Interviewer: The target is a bacterial pentapeptide repeat-containing protein.

Target sequence: MRNDLAIKDLSCTDLHKAYLPGVDMSGADLSHSCLCYSDLAGARLAGADLSNAKMFHADLHDANLSGANLSNADFGEAHLRNADLKGANIDGANFYNADLDGVK

Starting minibinder sequence: QSLEEIMLEKKKKYKKILVSLIQEDSEFYGKTKNKKEKEILKKFIQESVKLIRILAKVKDKKLLEELIELVEIFYELVESFIKEVEKNQ

Here is the predicted structure of the unmutated complex.
């Protein structure tokens, strides 16, 4: 386990309803954050840590989540149309009523 | 209080400021119908995310102090712009 005194960039952060389309958060630490109802369309999240994040009703259409850690995240009712999930860790993630049409 | 602890406290303070700007800019993005205002708010949000990520990585005290000064200038610019958006509602 890493013992790190530096801040983790976006972990435990309240970004609900934030407008973040196309934003580059590749490799970012978003663990335990709230992105519920946020606009993340086309966001670059490759390799990001979204473990335990609340993503309820987030709009992630066309987002790049390749290689992301989505473990135990809540994607309930999220819009993931055409999102790239290749190599993502989805262990324990909730996708109830999510739109997964075209997910890669 | 050690130097590292003081720097960490400053990083946390200015991260909170930048997160609040993201929230405020997003709110006004939803309110305005003006395409130019939307474009500027989107840019402010993108820059806030970049600043948070740079802030997390800075190890040098002098660089942190310069970055904080930049964040304070950016904050004043964003707040001034939001004030103008509010007047035009």
């Amino acid at each position: 386990m890493r013992n790190d005194l530096a801040i983790k960039d976006l972990s435990c952060t309240d970004l609900h309803k934030a407008y973040l389309p196309g934003v580059d958060m590749s490799g970012a630490d978003l663990s335990h954050s709230c992105l519920c109802y946020s606009d993340l369309a086309g966001a670059r999240l490759a390799g990001a840590d979204l473990s335990n994040a609340k993503m309820f009703h987030a709009d992630l259409h066309d987002a790049n989540l390749s290689g992301a850690n989505l473990s135990n995240a809540d994607f309930g009712e999220a819009h993931l149309r055409n999102a790239d999930l290749k190599g993502a860790n989805i262990d324990g993630a909730n996708f109830y009523n999510a739109d997964l049409d075209g997910v890669k | 209080q050690s130097l590292e602890e003081i720097m960490l406290e400053k990083k946390k303070k200015y991260k909170k400021i930048l997160v609040s700007l993201i929230q405020e800019d997003s709110e006004f993005y939803g309110k305005t119908k003006n395409k130019k205002e939307k474009e500027i708010l989107k840019k402010f949000i993108q820059e806030s995310v970049k600043l948070i990520r740079i802030l997390a990585k800075v190890k040098d005290k002098k660089l942190l102090e310069e970055l904080i000064e930049l964040v304070e200038i950016f904050y004043e610019l964003v707040e001034s712009f939001i004030k103008e958006v509010e007047k035009n509602q």

Designer: All structures and binding outcomes here are computed predictions, not measurements.

Interviewer: The first mutation is lysine 15 to glutamate, in the binder's first helix. The lysine touches target Ile7 and hydrogen-bonds to Thr13 and the backbone of Lys8, Asp9 and Ser11. What happens?

Designer: It is expected to hurt, and the mutant has no reliable placement on the target. Glutamate cannot donate those hydrogen bonds, and target Asp9 may repel it.

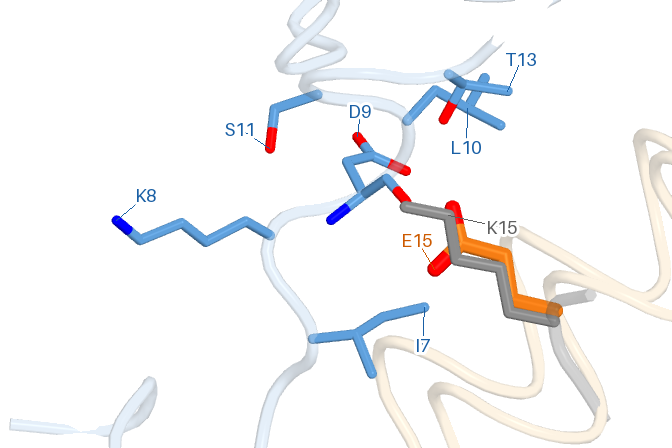
Lysine 15 to glutamate, with the old side chain gray, the new one orange, and target residues including Asp9 and Thr13 blue. Each close-up shows one of several predicted models, with close polar atoms joined by dashes; a bond that most other predictions lack is treated as absent in the text.

Interviewer: And lysine 15 to serine, at that same loop?

Designer: That is also expected to hurt, with no dependable binding arrangement. Serine can donate a hydrogen bond but is probably too short to reach lysine's partners.

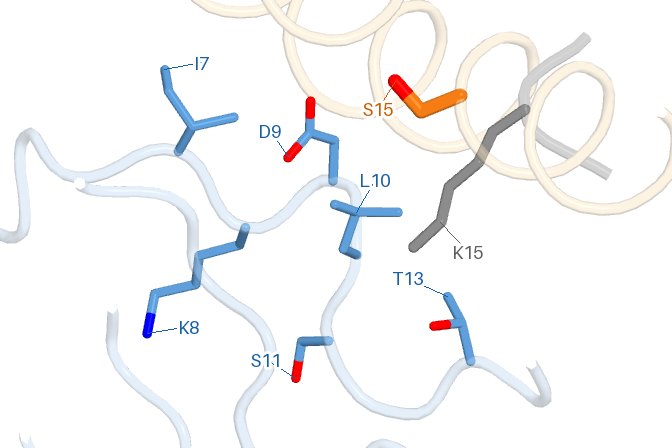
Lysine 15 to serine, with target Lys8, Asp9, Ser11 and Thr13.

Interviewer: In helix two, binder Arg53 forms a salt bridge with target Asp9, hydrogen-bonds to the Asp24 and Ser26 backbone, and touches Met25 and Ala28. What about arginine 53 to asparagine?

Designer: This is expected to hurt badly. No convincing complex emerges, perhaps because asparagine cannot span those loops.

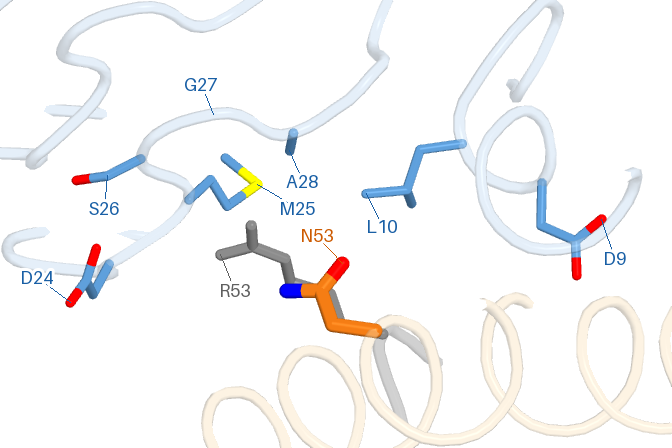
Arginine 53 to asparagine, with target Asp9, Asp24 and Ser26.

Interviewer: And arginine 53 to leucine, facing those same partners?

Designer: Leucine is expected to hurt, so the starting design remains the incumbent. Placement is again uncertain. A branched hydrocarbon offers no polar bonds and may lack the necessary reach.

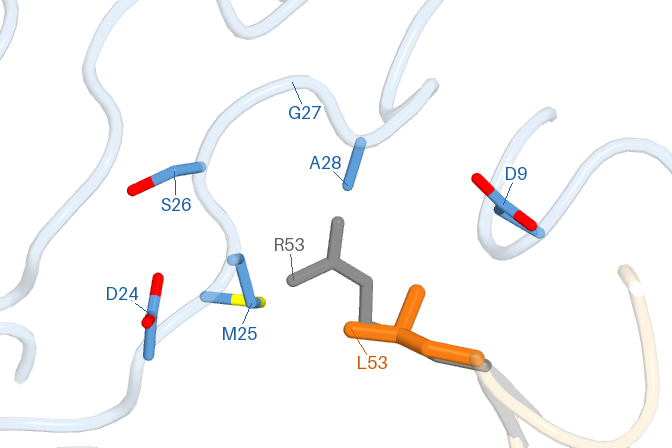
Arginine 53 to leucine, with target Asp9, Met25 and Ala28.

Interviewer: Further along helix two, binder Ala56 rests against target Ile7 and Asp9. What does alanine 56 to methionine do?

Designer: Little change is expected, and alanine stays. Methionine touches only Asp9, while binder Lys11 and Lys15 lose target Ile7, and binder Ile52 loses Asp9. The bulk seems tolerated without adding useful packing.

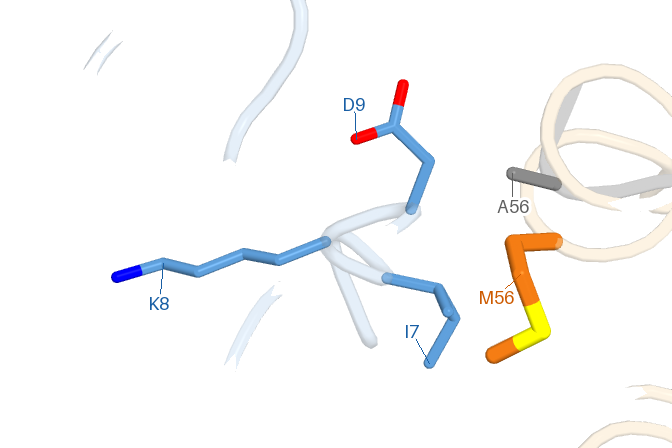
Alanine 56 to methionine, with target Ile7, Lys8 and Asp9.

Interviewer: How about tyrosine 75 to glutamate, in helix three, where tyrosine has no lasting target contact?

Designer: Predicted binding is about the same, so the incumbent stands. Glutamate makes no lasting contact either, presumably being too far from the interface.

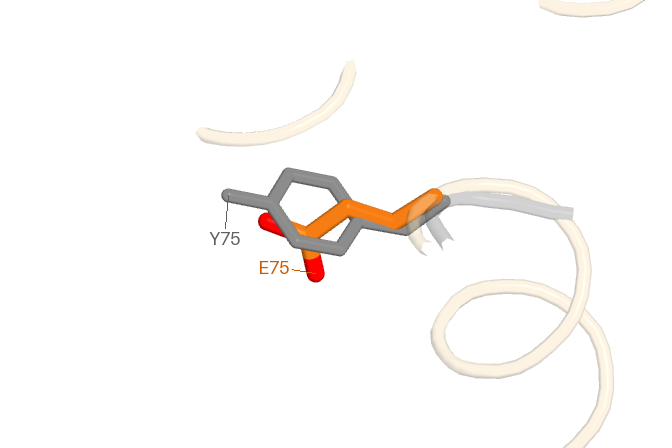
Tyrosine 75 to glutamate, with no target residue close enough to show.

Interviewer: In helix one, binder Tyr29 lies against target Tyr19 and hydrogen-bonds to it. What of tyrosine 29 to valine?

Designer: It is expected to help, and this mutant becomes the incumbent. Valine keeps the packing without the hydrogen bond, although binder Ile52 loses target Asp9. A compact hydrophobic group may fit more easily against the target's ring.

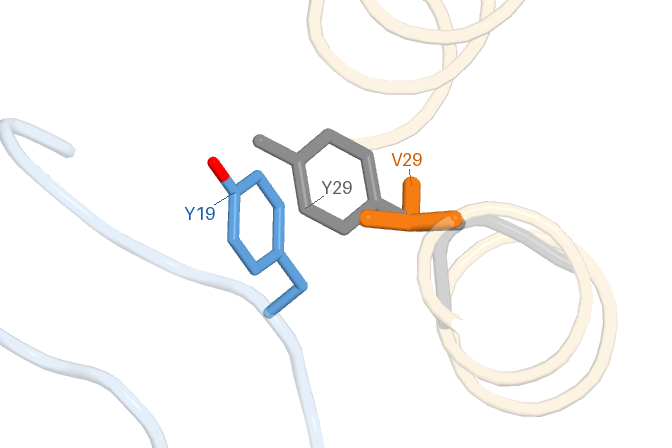
Tyrosine 29 to valine, with target Tyr19.

Interviewer: Binder Lys12, in the same helix, only grazes target Ile7. What follows from lysine 12 to tyrosine?

Designer: No real difference is expected, so lysine remains. Tyrosine settles against Ile7, and binder Ile52 regains target Asp9, but added contact does not always improve predicted binding.

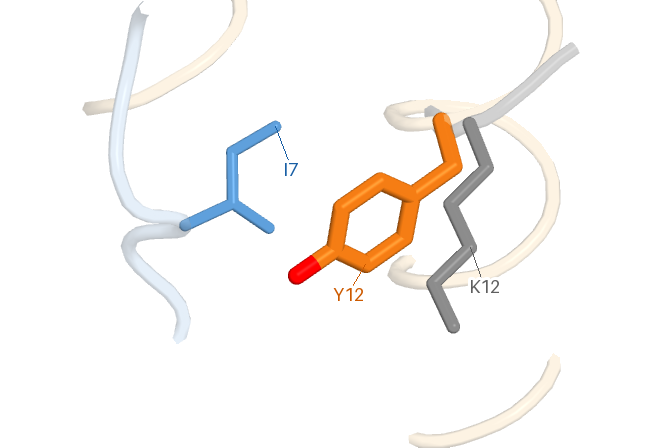
Lysine 12 to tyrosine, with target Ile7.

Interviewer: And glycine 30 to tyrosine, at a helix-one position with no consistent target contact?

Designer: This is expected to help greatly, and it joins Val29 in the incumbent. The tyrosine hydrogen-bonds to the backbone of target Lys17 and Ala18 and leans on Tyr19. Its ring probably fills empty space while carrying the hydroxyl within reach of the loop.

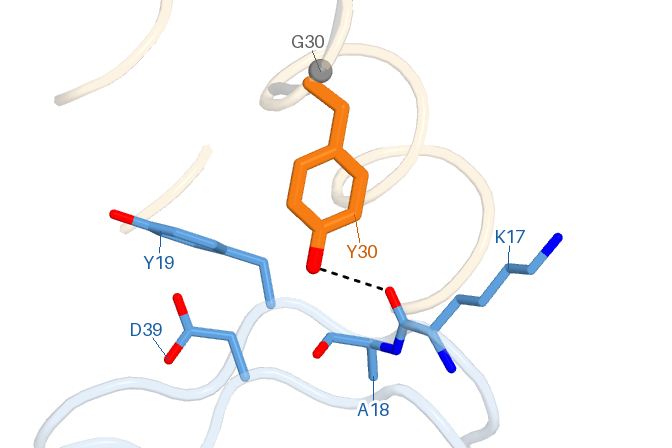
Glycine 30 to tyrosine, with target Lys17, Ala18 and Tyr19.

Interviewer: Binder Arg53 still bonds to target Asp9, Asp24 and Ser26, and lies against Asp9, Met25 and Ala28. What about arginine 53 to methionine?

Designer: It is expected neither to help nor to hurt, and arginine stays. Methionine drops the polar bonds but keeps the packing, and binder Ile52 regains Asp9. Length and flexibility may matter more than charge here, though the asparagine and leucine mutants came from an earlier incumbent.

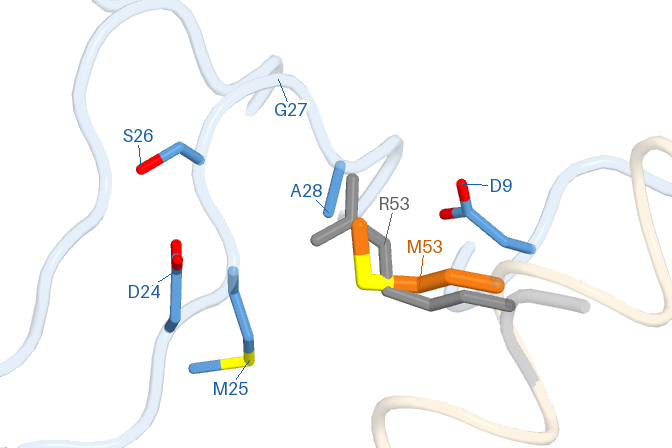
Arginine 53 to methionine, with target Asp9, Met25 and Ala28.

Interviewer: Consider lysine 43 to alanine with glutamine 46 to histidine, both in helix two. The lysine has no persistent target contact, and the glutamine just brushes target Pro21.

Designer: Together they are expected to help, and both carry forward. His46 hydrogen-bonds to the Pro21 backbone and touches target Gly22 and Val23, while Ala43 stays unengaged. Binder Lys42 also gains Pro21, and binder Ile52 regains target Asp9. Histidine's fit against the loop is a plausible reason, but the pair does not separate the mutations' effects.

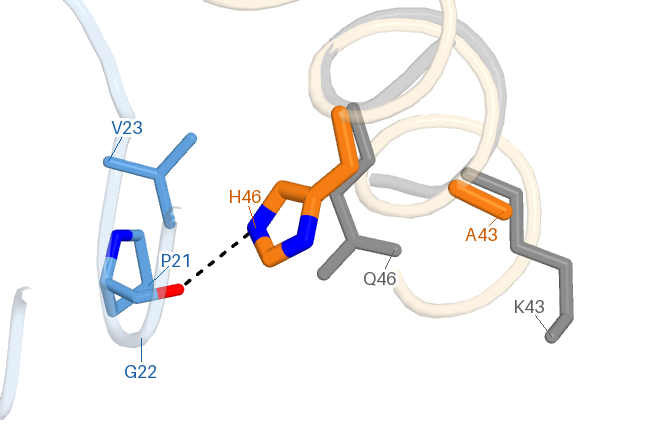
Glutamine 46 to histidine and lysine 43 to alanine, with target Pro21, Gly22 and Val23.

Interviewer: Next door, binder Ile45 sits against target Tyr19. How does isoleucine 45 to tryptophan fare?

Designer: It is expected to hurt severely. The binder has no trustworthy placement, possibly because tryptophan crowds the side chains gathered around Tyr19.

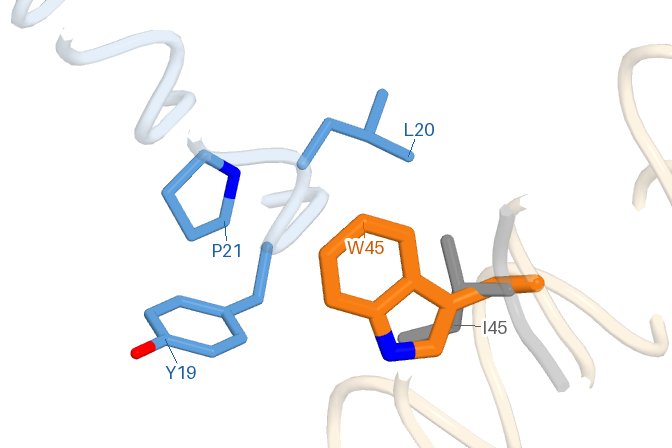
Isoleucine 45 to tryptophan, with target Tyr19, Leu20 and Pro21.

Interviewer: What about histidine 46 to leucine, where histidine engages target Pro21, Gly22 and Val23?

Designer: Leucine is expected to hurt a great deal. It touches only Val23. Losing the backbone hydrogen bond and the Gly22 contact is the likely cost, which suggests histidine matters in the incumbent.

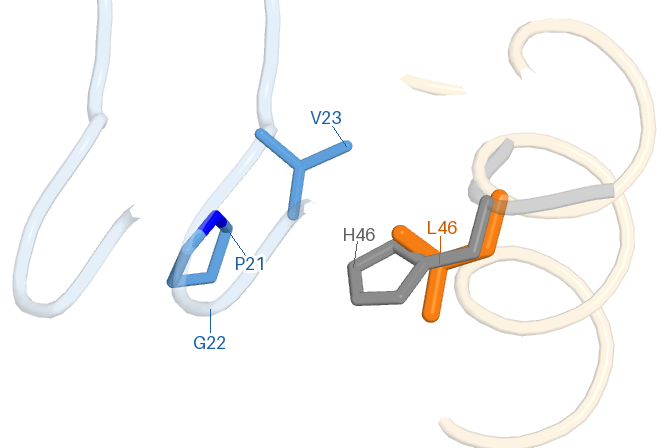
Histidine 46 to leucine, with target Pro21, Gly22 and Val23.

Interviewer: Suppose tyrosine 30 to glutamine accompanies histidine 46 to tyrosine. Binder Tyr30 bonds to the target's Lys17 backbone and touches Tyr19, while His46 holds the Pro21 stretch.

Designer: The pair is expected to hurt sharply. Gln30 scarcely reaches Lys17. Tyr46 keeps the Pro21 hydrogen bond and touches target Leu20 and Val23, but binder Lys42 loses Pro21. Losing the ring at 30 may be responsible, though added bulk at 46 could contribute.

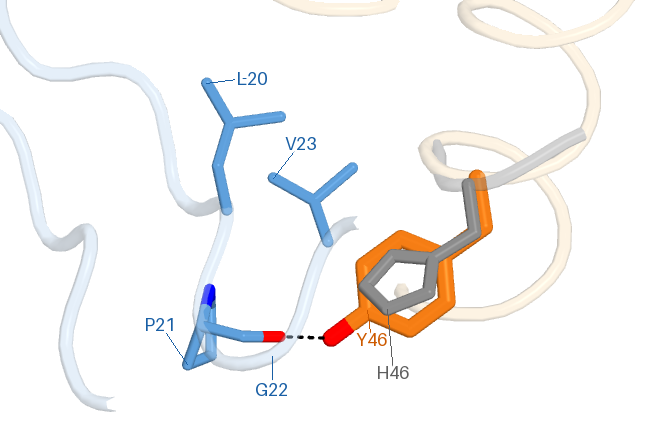
Histidine 46 to tyrosine, with target Leu20, Pro21 and Val23.

Interviewer: And valine 29 to glutamate, where valine meets target Tyr19?

Designer: That is expected to hurt considerably. The binder is modelled in a different arrangement, with Glu29 near the similarly negative target Asp4. A carboxylate probably substitutes poorly for hydrophobic packing against Tyr19.

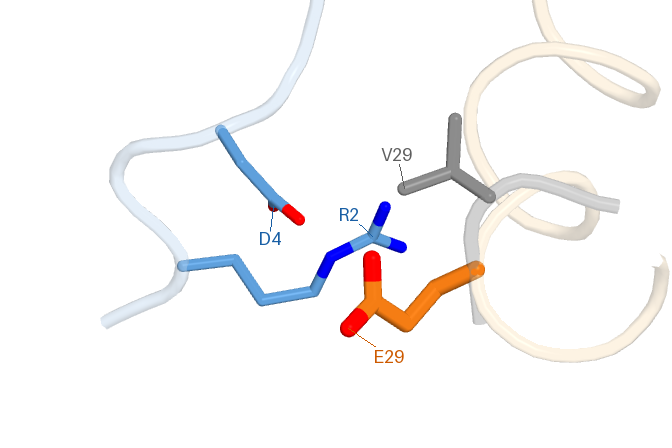
Valine 29 to glutamate, with target Arg2 and Asp4 and the old binder laid onto the new arrangement.

Interviewer: In helix one, take valine 19 to leucine with tyrosine 30 to asparagine. The valine touches target Thr13, and the tyrosine engages target Lys17 and Tyr19.

Designer: This combination is expected to hurt badly. Leu19 still meets Thr13, but Asn30 has no stable partner. Binder Lys15 loses its hydrogen bonds to target Ser11 and Thr13, and binder Ile52 loses Asp9. Asparagine may be too short, and leucine may disturb Lys15; neither effect is isolated.

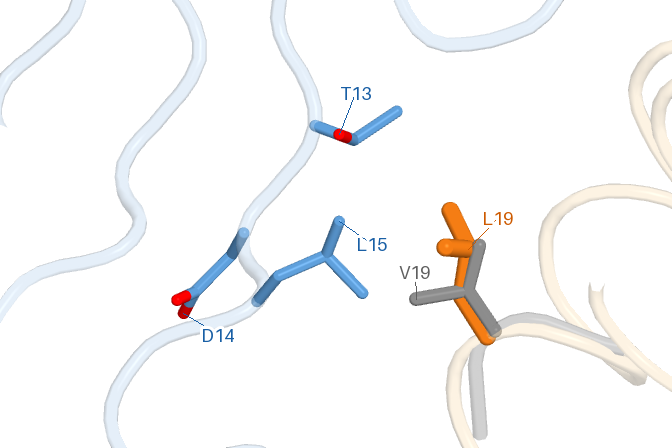
Valine 19 to leucine, with target Thr13, Asp14 and Leu15.

Interviewer: Binder Leu8, in helix one, covers target Leu5, Ala6 and Ile7. Binder Lys42, in helix two, touches target Tyr19 and Pro21. What of leucine 8 to phenylalanine with lysine 42 to isoleucine?

Designer: They are expected to hurt. Phe8 keeps leucine's partners, while Ile42 retains only Tyr19. Binder Glu5 gains target Leu5, and binder Lys15 loses target Ile7. Shorter reach at 42 or a shift around the new ring could explain it.

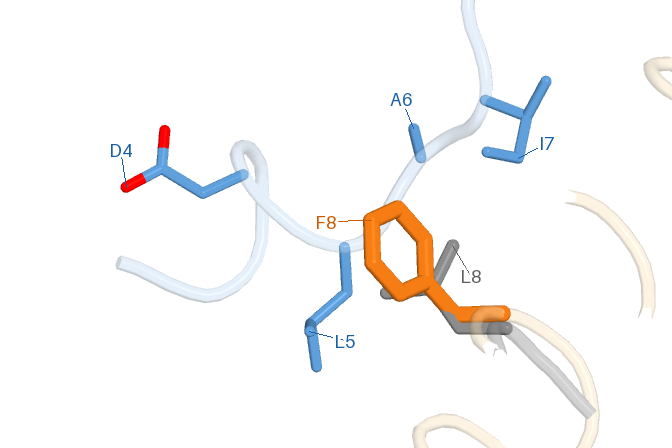
Leucine 8 to phenylalanine, with target Leu5, Ala6 and Ile7.

Interviewer: How about valine 19 to methionine with alanine 56 to asparagine? The valine meets target Thr13, and the alanine meets target Ile7 and Asp9.

Designer: Those are expected to hurt greatly, so the incumbent is unchanged. No reliable complex emerges, leaving no contacts to explain why. Size alone at 56 seems an unlikely cause, since methionine is tolerated there in the starting design.

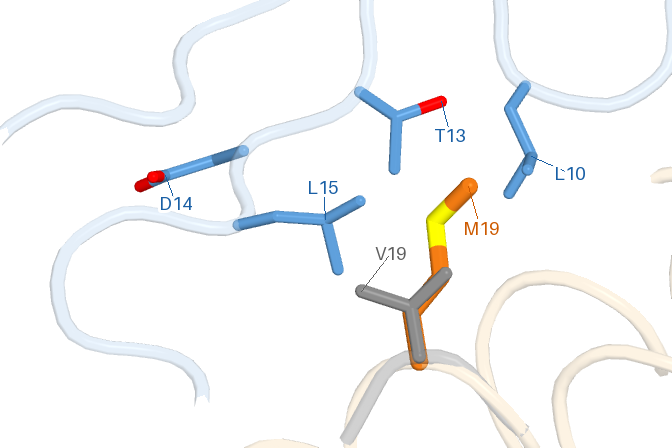
Valine 19 to methionine, with target Thr13 and Leu15 and the mutant laid onto the earlier design's arrangement.

Interviewer: Which design comes out best overall?

Designer: The one combining tyrosine 29 to valine, glycine 30 to tyrosine, lysine 43 to alanine and glutamine 46 to histidine. Together these are expected to help greatly relative to the start, and the interface is confidently predicted.

Final sequence: QSLEEIMLEKKKKYKKILVSLIQEDSEFVYKTKNKKEKEILKAFIHESVKLIRILAKVKDKKLLEELIELVEIFYELVESFIKEVEKNQ

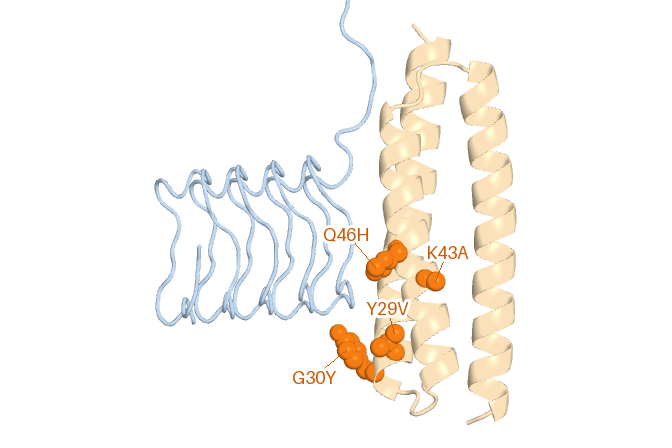
The final complex, with the target pale blue, the binder pale orange, and side chains that differ from the start as orange spheres.

Interviewer: What does this target want from a binder?

Designer: The predictions favor two helices lying across its loops, with side chains that hydrogen-bond to exposed backbone. On the binder, that means a long donor like Lys15, a hydroxyl-bearing ring like Tyr30 and a compact polar ring like His46. Position 53 seems to need a long, flexible chain, either arginine or methionine.

Around target Tyr19, they favor modest hydrophobic groups at binder positions 29 and 45, alongside Tyr30 and Lys42. Binder Leu8, Val19 and Ala56 supply further packing. Binder Lys11, Ile22, Gln23, Ser26, Val49 and Ile52 also make contact, though no mutant tests them.

The predictions argue against shortening 15, 30 or 53, placing acids at 15 or 29, putting a bulky ring at 45, or making 46 purely hydrophobic.